The target is the bacterial phosphorelay protein LuxU: MDLLNKNKIDTLASEIGQENVPVLLGIFLSELASYEETLRGQEHGDSEYLKEVSHALKSSAASFGADKLCAKAIEIDSMVKLGLDMDVVAEHDDLQRLLKETRERYERLQPSSEA

The starting nanobody, numbered sequentially rather than by an antibody scheme: QVQLQESGGGLVQPGSSLRLSCAASGFTFSRYAMHWVRQAPGKGPEWVSIISTKGDITNYATSVKGRFSISRDNPSKTLYLQMNSLRPEDSAVYYCARLNFEEFLRIYMGREFDYRGQGTQVTVSS

Predicted starting complex, target first:
């Protein structure tokens, strides 16, 4: 399971045009950075924000081919929806770590990044 | 209940400036990235600009880059769009919204989405 699935990025590019991918990538990276910062500033155990972020990430991560992040977001969103016991502190930390890893991987795609 | 109220539109001549405001209530404004979307009569919606929760990361559609500036004031729960060097093609109803990537992609692809407010009309005379 990949941090970055190139086939899904290629599909996105074909749908919206290659010239528009950098714009959407910038939005995606901004979204990830915002979630990372908010999670860092929140008390561990704020399950409402964790639910909100996980739900939002499902579609954005899927669209950009961030399969690891998408799978984690689906797992958390499902646990919250079904009222299952989860270790909110551990899931918060896991999501925060995976957000950082995913953002760092996708930053290498930015046009202004050094090659 | 989430409420977003856009204002500051009007009828102006080409080359003029306008500043749009979006007053937010019913949610923790500072927790959400925000964006502006516009829709002209007979056209699909068009994404305009985004801003991160703190306002330190912004991005713009190519058609407005260099002319428009997005900002926010989290204490007053207000989002802004400064529009300079207005052109007739900028004429549209402008809406603010919380950033939702799925909705953004639908807007980017020119598909319908649910507007949250009434919007504010900007008309630039030809």

Every structure and every verdict on binding here comes from computation, not measurement.

The first variant carries p.Thr28Lys in the binder's CDR1, where the threonine makes no lasting contact with LuxU. Predicted binding is essentially unchanged. The lysine finds no partner either, which probably explains the indifference, and the starting sequence remains the working design.

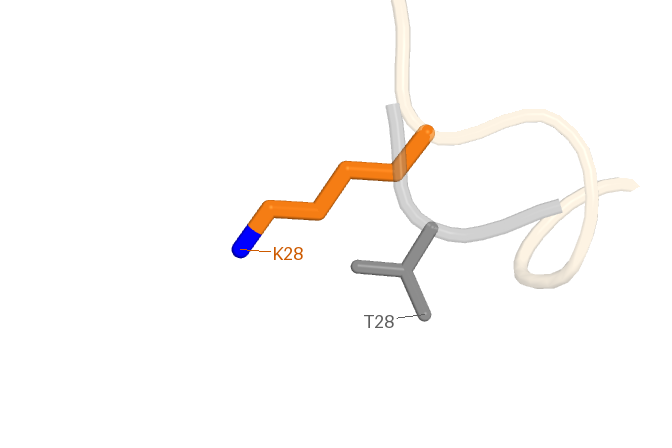
The site of p.Thr28Lys, with the old side chain gray and the new one orange; target residues, blue in close-ups, are too distant to appear here. Throughout, dashed lines are the polar contacts of just the one model drawn; the text goes by what most predictions agree on, which may be fewer bonds.

In CDR3, p.Phe101Gln replaces a ring that rests against the target's Ile27, Phe28, Ser60 and Phe64. The variant ranks worse, and Phe101 stays. The model cannot place this binder reliably, so there are no new contacts to interpret, but a polar amide is plausibly a poor substitute on such a hydrophobic patch.

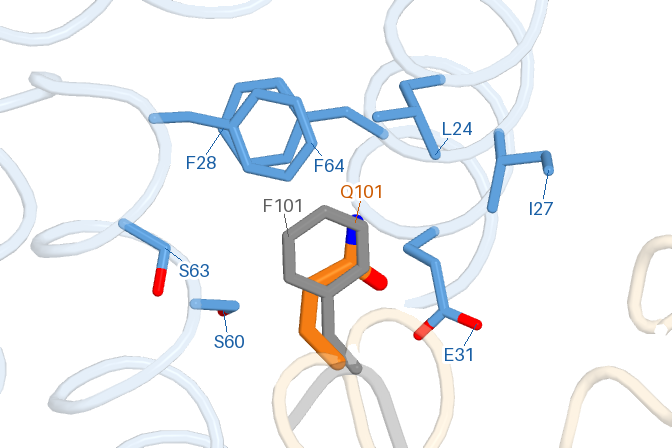
The p.Phe101Gln mutation among target residues including Ile27, Phe28, Ser60 and Phe64.

The mutation p.Lys54Arg alters a CDR2 lysine that lies against the target's Glu37 and forms a salt bridge with it. The ranking is about the same, so lysine is retained. Arginine still touches Glu37, but it lacks the salt bridge and brings its positive charge near the target's Arg40, apparently offering no advantage.

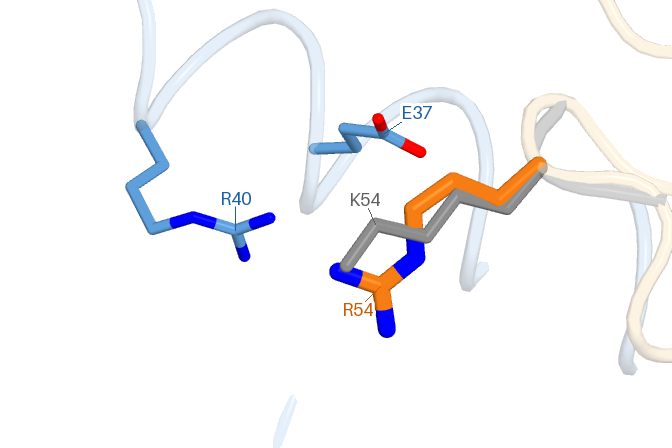
The p.Lys54Arg mutation beside target Glu37 and Arg40, with the old binder overlaid on the new pose.

Next, p.Ala33Ile enlarges a CDR1 residue that has no consistent target contact. Predicted binding is improved, and Ile33 enters the working design. It reaches Glu31, Ser34 and Tyr35 on a target helix. Filling this space seems to outweigh two losses: the hydrogen bond from binder Tyr32 to target Glu52, and the contact of binder Glu102 with target Ser59.

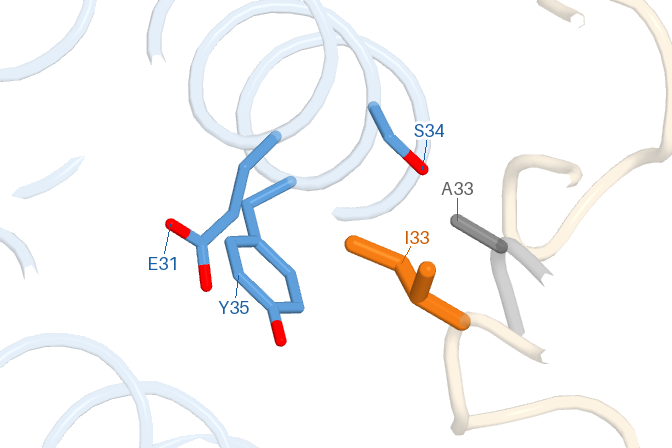
The p.Ala33Ile mutation with target Glu31, Ser34 and Tyr35.

Nearby, p.Arg31Tyr replaces an arginine that forms a salt bridge with the target's Asp46 and leans on Tyr49. The modelled interaction gets much stronger, and the mutation is kept. Tyrosine hydrogen-bonds to Asp46 and packs against both Glu48 and Tyr49, suggesting that a broad ring with a polar tip suits this surface. Other binder residues may contribute too: Tyr32 regains its hydrogen bond to target Glu52, Thr53 gains one to Ser34, and Leu99 meets Glu31.

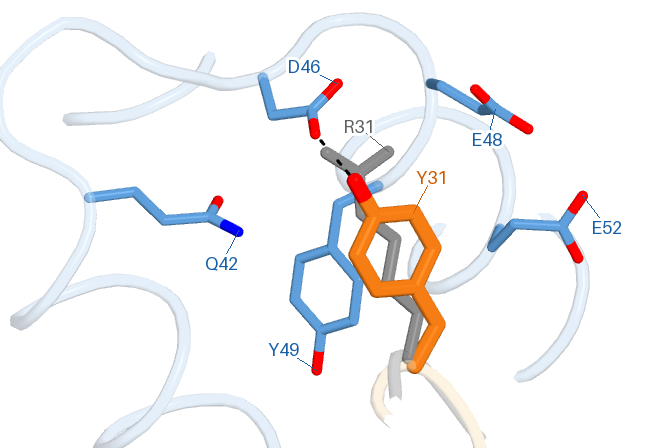
The p.Arg31Tyr mutation with target Gln42, Asp46, Glu48, Tyr49 and Glu52.

On this background, p.Thr28Lys changes a threonine that now grazes the target's Glu48. The variant scores below the working design and is set aside. Lysine also only brushes Glu48. Binder Leu105 gains contact with target Leu12, but binder Thr53 loses its backbone hydrogen bond to Ser34, and binder Asn59 parts from Ile27. These distant losses may account for the decline.

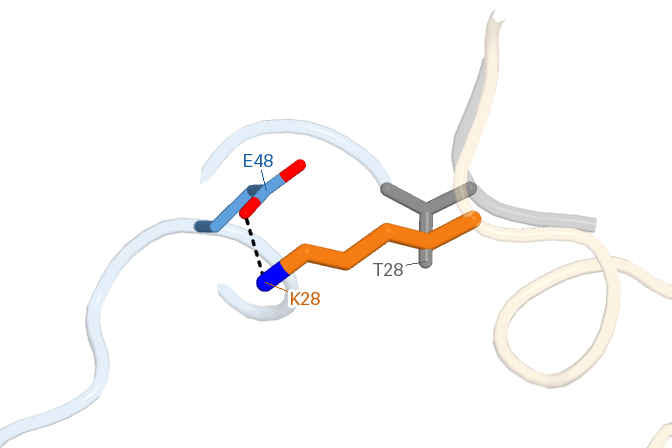
The p.Thr28Lys mutation near target Glu48.

In CDR3, p.Asn100Met replaces an asparagine with no regular partner on LuxU. Predicted binding is reduced, so Asn100 stays. Methionine reaches the target's His55 and Ala56, and binder Glu102 gains a backbone hydrogen bond to Ser59. However, the binder shifts: its Tyr31 loses target Asp46 and Glu48, and its Asn59 loses Ile27. The new contacts seem not to repay those given up.

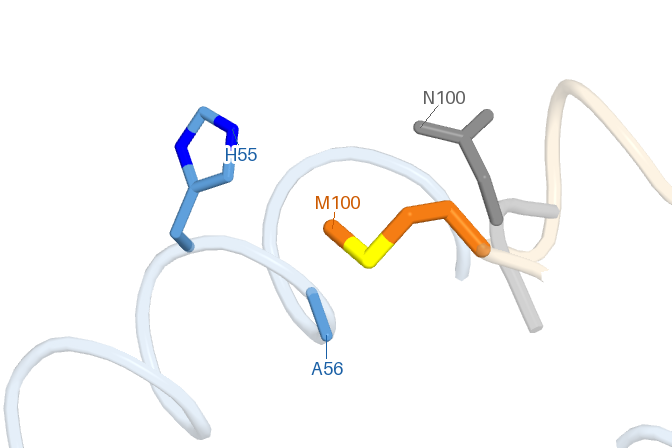
The p.Asn100Met mutation with target His55 and Ala56.

The CDR3 mutation p.Phe104Ile removes a ring lying on the target's Leu24 and Ile27. It is predicted to stabilize the complex and is carried forward. Isoleucine touches only Ile27, and the surroundings adjust: binder Trp47 meets target Val23, binder Ile50 moves from Ile27 to Ser30, and binder Asp56 approaches the like-charged Glu37. The binder's Asn59 and Leu99 lose contacts. A smaller aliphatic group may let the surfaces settle together, though the contacts alone do not explain the gain.

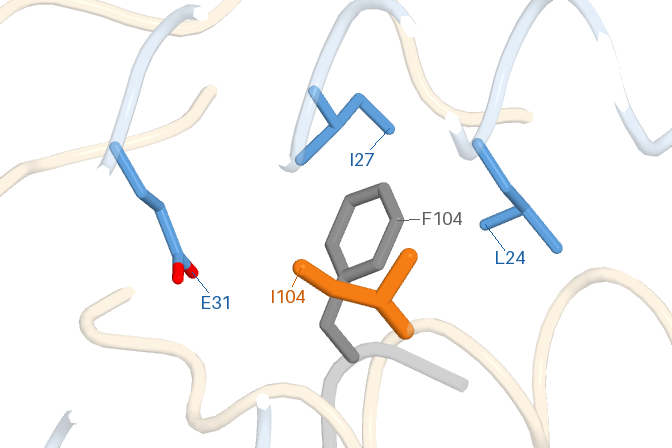
The p.Phe104Ile mutation with target Leu24, Ile27 and Glu31.

Back in CDR2, p.Lys54Leu replaces a lysine that by now only skims the target's Glu37 and Thr38. This variant ranks better and becomes the working design. Leucine packs against Glu37, and that closer fit is the likely benefit. Even a charged residue such as glutamate has methylene groups on which a nonpolar side chain can rest.

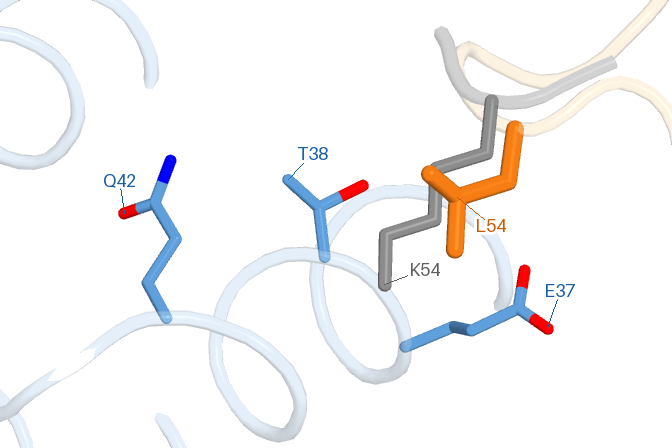
The p.Lys54Leu mutation with target Glu37, Thr38 and Gln42.

The next variant repeats p.Asn100Met, with the asparagine still lacking a stable target contact. Predicted binding is about unchanged, and the mutation is not adopted. Methionine again meets the target's His55 and Ala56, this time without shifting the binder, so touching that patch appears to be worth little in itself.

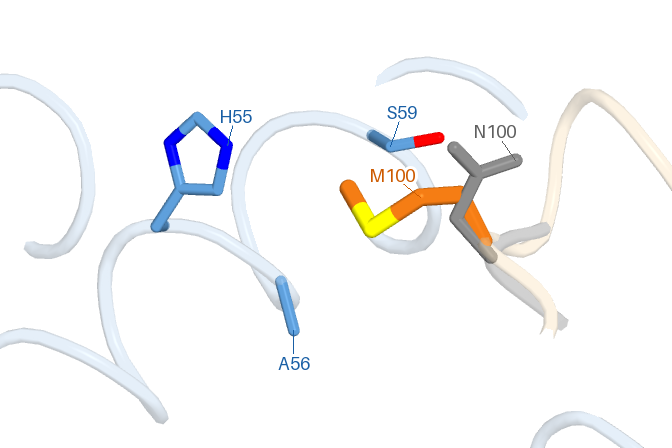
The p.Asn100Met mutation with target His55, Ala56 and Ser59.

With p.Ile57Leu, a CDR2 side chain resting on the target's Ser30 and Ala33 is exchanged for its isomer. The modelled interaction gets weaker, and Ile57 is retained. Leucine holds Ala33 but loses Ser30. Since size and hydrophobicity hardly differ, the position of the branch probably matters.

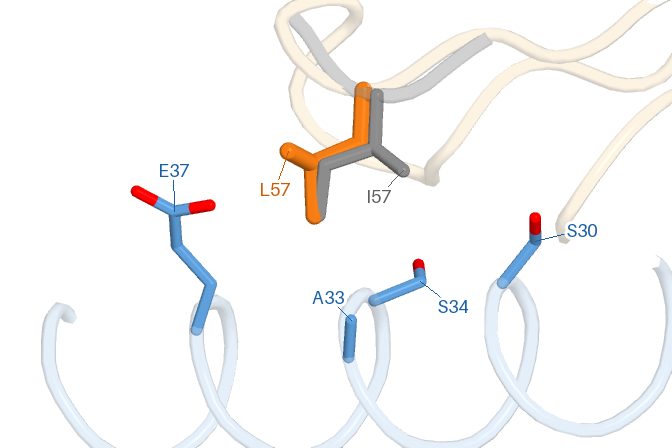
The p.Ile57Leu mutation with target Ser30, Ala33, Ser34 and Glu37.

A combined variant carries p.Ile50Thr, p.Leu54Asn, p.Ile57Tyr and p.Ile104Leu. In the working design, binder Ile50 touches target Ser30, Leu54 touches Glu37, Ile57 touches Ser30 and Ala33, and Ile104 touches Ile27. The combination ranks worse and is dropped. Tyr57 and Leu104 preserve their predecessors' contacts, with Tyr57 adding a hydrogen bond to Glu37, but Thr50 and Asn54 scarcely reach the target. Elsewhere in the binder, Asn59 gains contacts, Ile33 and Ser52 lose target Ser34, and Phe101 trades Phe28 for Ser59. Poorer nonpolar packing is a possible cause, but no single mutation can be blamed.

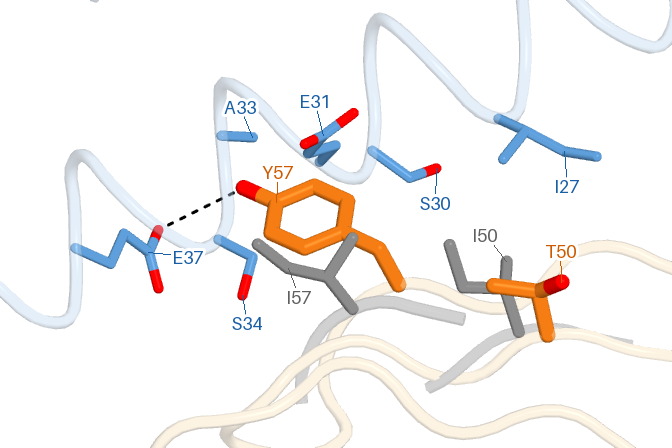
The p.Ile57Tyr and p.Ile50Thr mutations with target residues including Ile27, Ser30, Ala33 and Glu37.

The mutation p.Thr28Lys now returns alone, at a threonine with no persistent target contact. It scores about level with the working design, which keeps Thr28. The lysine makes only glancing contact with the target's Glu48, presumably too little to matter.

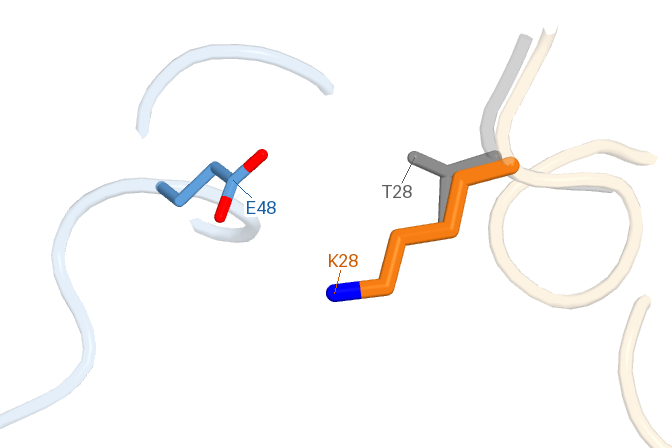
The p.Thr28Lys mutation and target Glu48.

Another variant joins p.Thr28Lys with p.Ser52Gly, p.Leu54Lys and p.Ile104Leu. Beforehand, binder Thr28 has no firm partner, while Ser52, Leu54 and Ile104 lie against target Ser34, Glu37 and Ile27, respectively. Predicted binding is improved, and all four mutations are kept. Lys28 now packs against target Glu48 and forms a salt bridge with it, Lys54 maintains the Glu37 contact, and Leu104 spans Leu24 and Ile27. Gly52 hardly meets Ser34, but binder Ile57 now reaches that residue, and binder Leu99 regains Glu31, while Tyr108 loses target Val23. Removing the serine side chain may allow a closer fit, although the individual contributions cannot be separated.

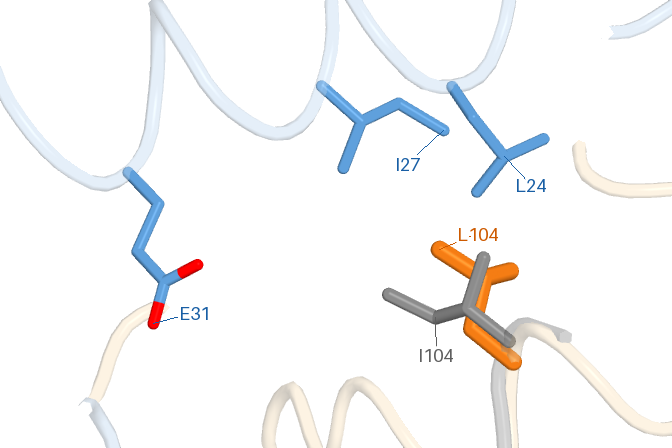
The p.Ile104Leu mutation with target Leu24, Ile27 and Glu31.

The next set is p.Lys28Thr, p.Thr53Pro, p.Asp56Asn and p.Leu104Phe. Binder Lys28 pairs with target Glu48, and Thr53 makes a backbone hydrogen bond to Ser34 and a further hydrogen bond to Thr38. Binder Asp56 sits near Glu37, and Leu104 covers Leu24 and Ile27. Together the mutations are predicted to destabilize the complex greatly, and none is kept. Asn56 replaces a like-charge approach with a hydrogen bond to Glu37, and Phe104 keeps both partners. However, the Glu48 salt bridge disappears, Pro53 merely rests on Ser34, and binder Ile57 loses that serine. The lost polar anchors are a reasonable explanation, though the ring at 104 may also contribute.

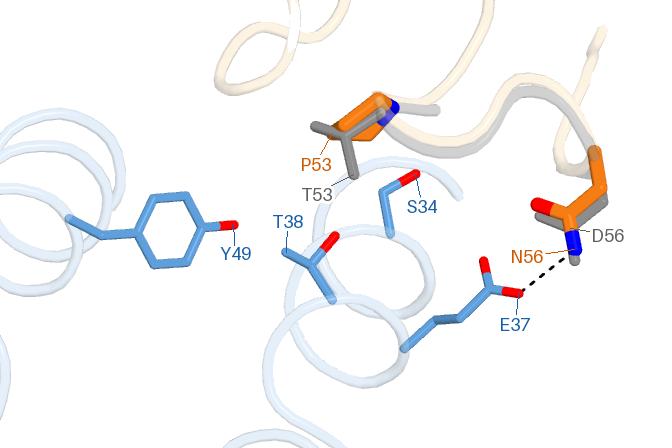
The p.Thr53Pro and p.Asp56Asn mutations with target Ser34, Glu37, Thr38 and Tyr49.

In CDR1, p.Tyr32Lys replaces a tyrosine that hydrogen-bonds to the target's Glu52. The ranking hardly moves, and Tyr32 stays. Lysine lies against Glu52 and forms a salt bridge, while binder Ile57 gains target Glu37 and binder Leu99 loses Glu31. One polar link to the carboxylate seems about as useful as the other.

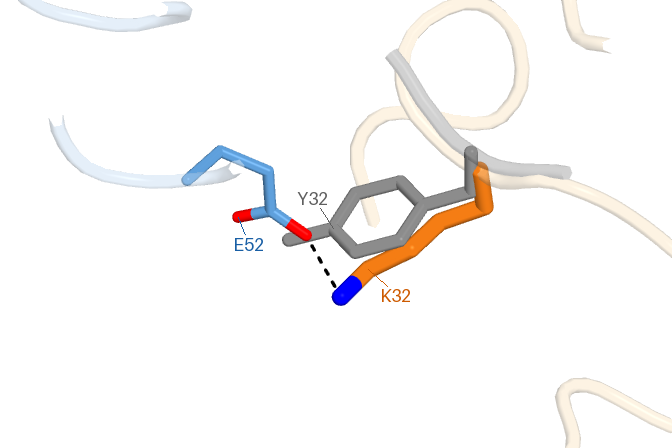
The p.Tyr32Lys mutation beside target Glu52.

A further variant combines p.Thr53Asn, p.Lys54Ala, p.Leu99Ser and p.Phe101Arg. Binder Thr53 hydrogen-bonds to target Ser34 and Thr38, Lys54 touches Glu37, Leu99 touches Glu31, and Phe101 nestles among Leu24, Phe28, Ser60, Ser63 and Phe64. The variant scores far below the working design and is discarded. Asn53 bonds to Ser34 and Tyr49 but not Thr38, Ala54 and Ser99 make little or no contact, and binder Leu105 loses target Leu12. Arg101 forms a salt bridge with Glu31 yet retains only Ser60 of the ring's neighbors. Vacating that hydrophobic patch probably hurts, consistent with p.Phe101Gln, but the other mutations may share the responsibility.

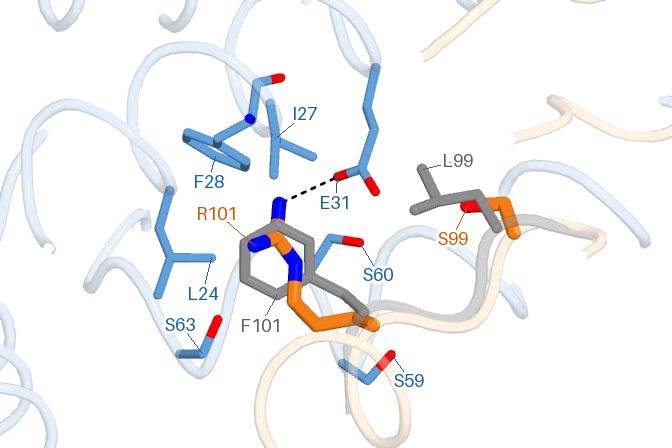
The p.Phe101Arg and p.Leu99Ser mutations with target residues including Leu24, Phe28, Glu31 and Ser60.

The best design overall carries p.Thr28Lys, p.Arg31Tyr, p.Ala33Ile, p.Ser52Gly and p.Phe104Leu. It ranks far better than the start, and its interface is predicted with confidence.

Its sequence is: QVQLQESGGGLVQPGSSLRLSCAASGFKFSYYIMHWVRQAPGKGPEWVSIIGTKGDITNYATSVKGRFSISRDNPSKTLYLQMNSLRPEDSAVYYCARLNFEELLRIYMGREFDYRGQGTQVTVSS

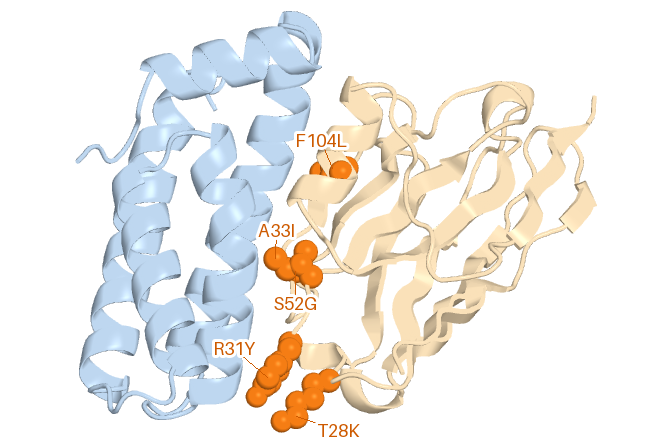
The whole final complex, with LuxU pale blue, the binder pale orange and the side chains that differ from the start as orange spheres.

Against LuxU, the predictions favor a binder that covers the hydrophobic helical surface around target Leu24, Ile27, Phe28 and Phe64. The binder's Phe101 is central, supported by Leu105, Tyr108 and framework Trp47. An aliphatic side chain is preferred at binder position 104, where isoleucine outranks phenylalanine and leucine appears in the best combination.

Along the target helix from Ser30 to Thr38, the models favor close packing by isoleucines at binder positions 33 and 57, alongside the hydrogen bonds of Thr53. At binder position 54, reaching target Glu37 seems to matter more than charge. Near the target's Glu48, Tyr49 and Glu52, they favor tyrosine at binder position 31 and accept either tyrosine or lysine at 32. The binder's Lys28 and Gly52 are supported only as part of a group, and Lys28 alone brings no predicted gain.

The predictions argue against polar or charged replacements for binder Phe101, leucine at 57 and methionine at 100, which is neutral at best. With less certainty, because the evidence comes from combinations, they also discourage proline at 53 and small polar residues in place of the packing side chains at 50, 54 and 99.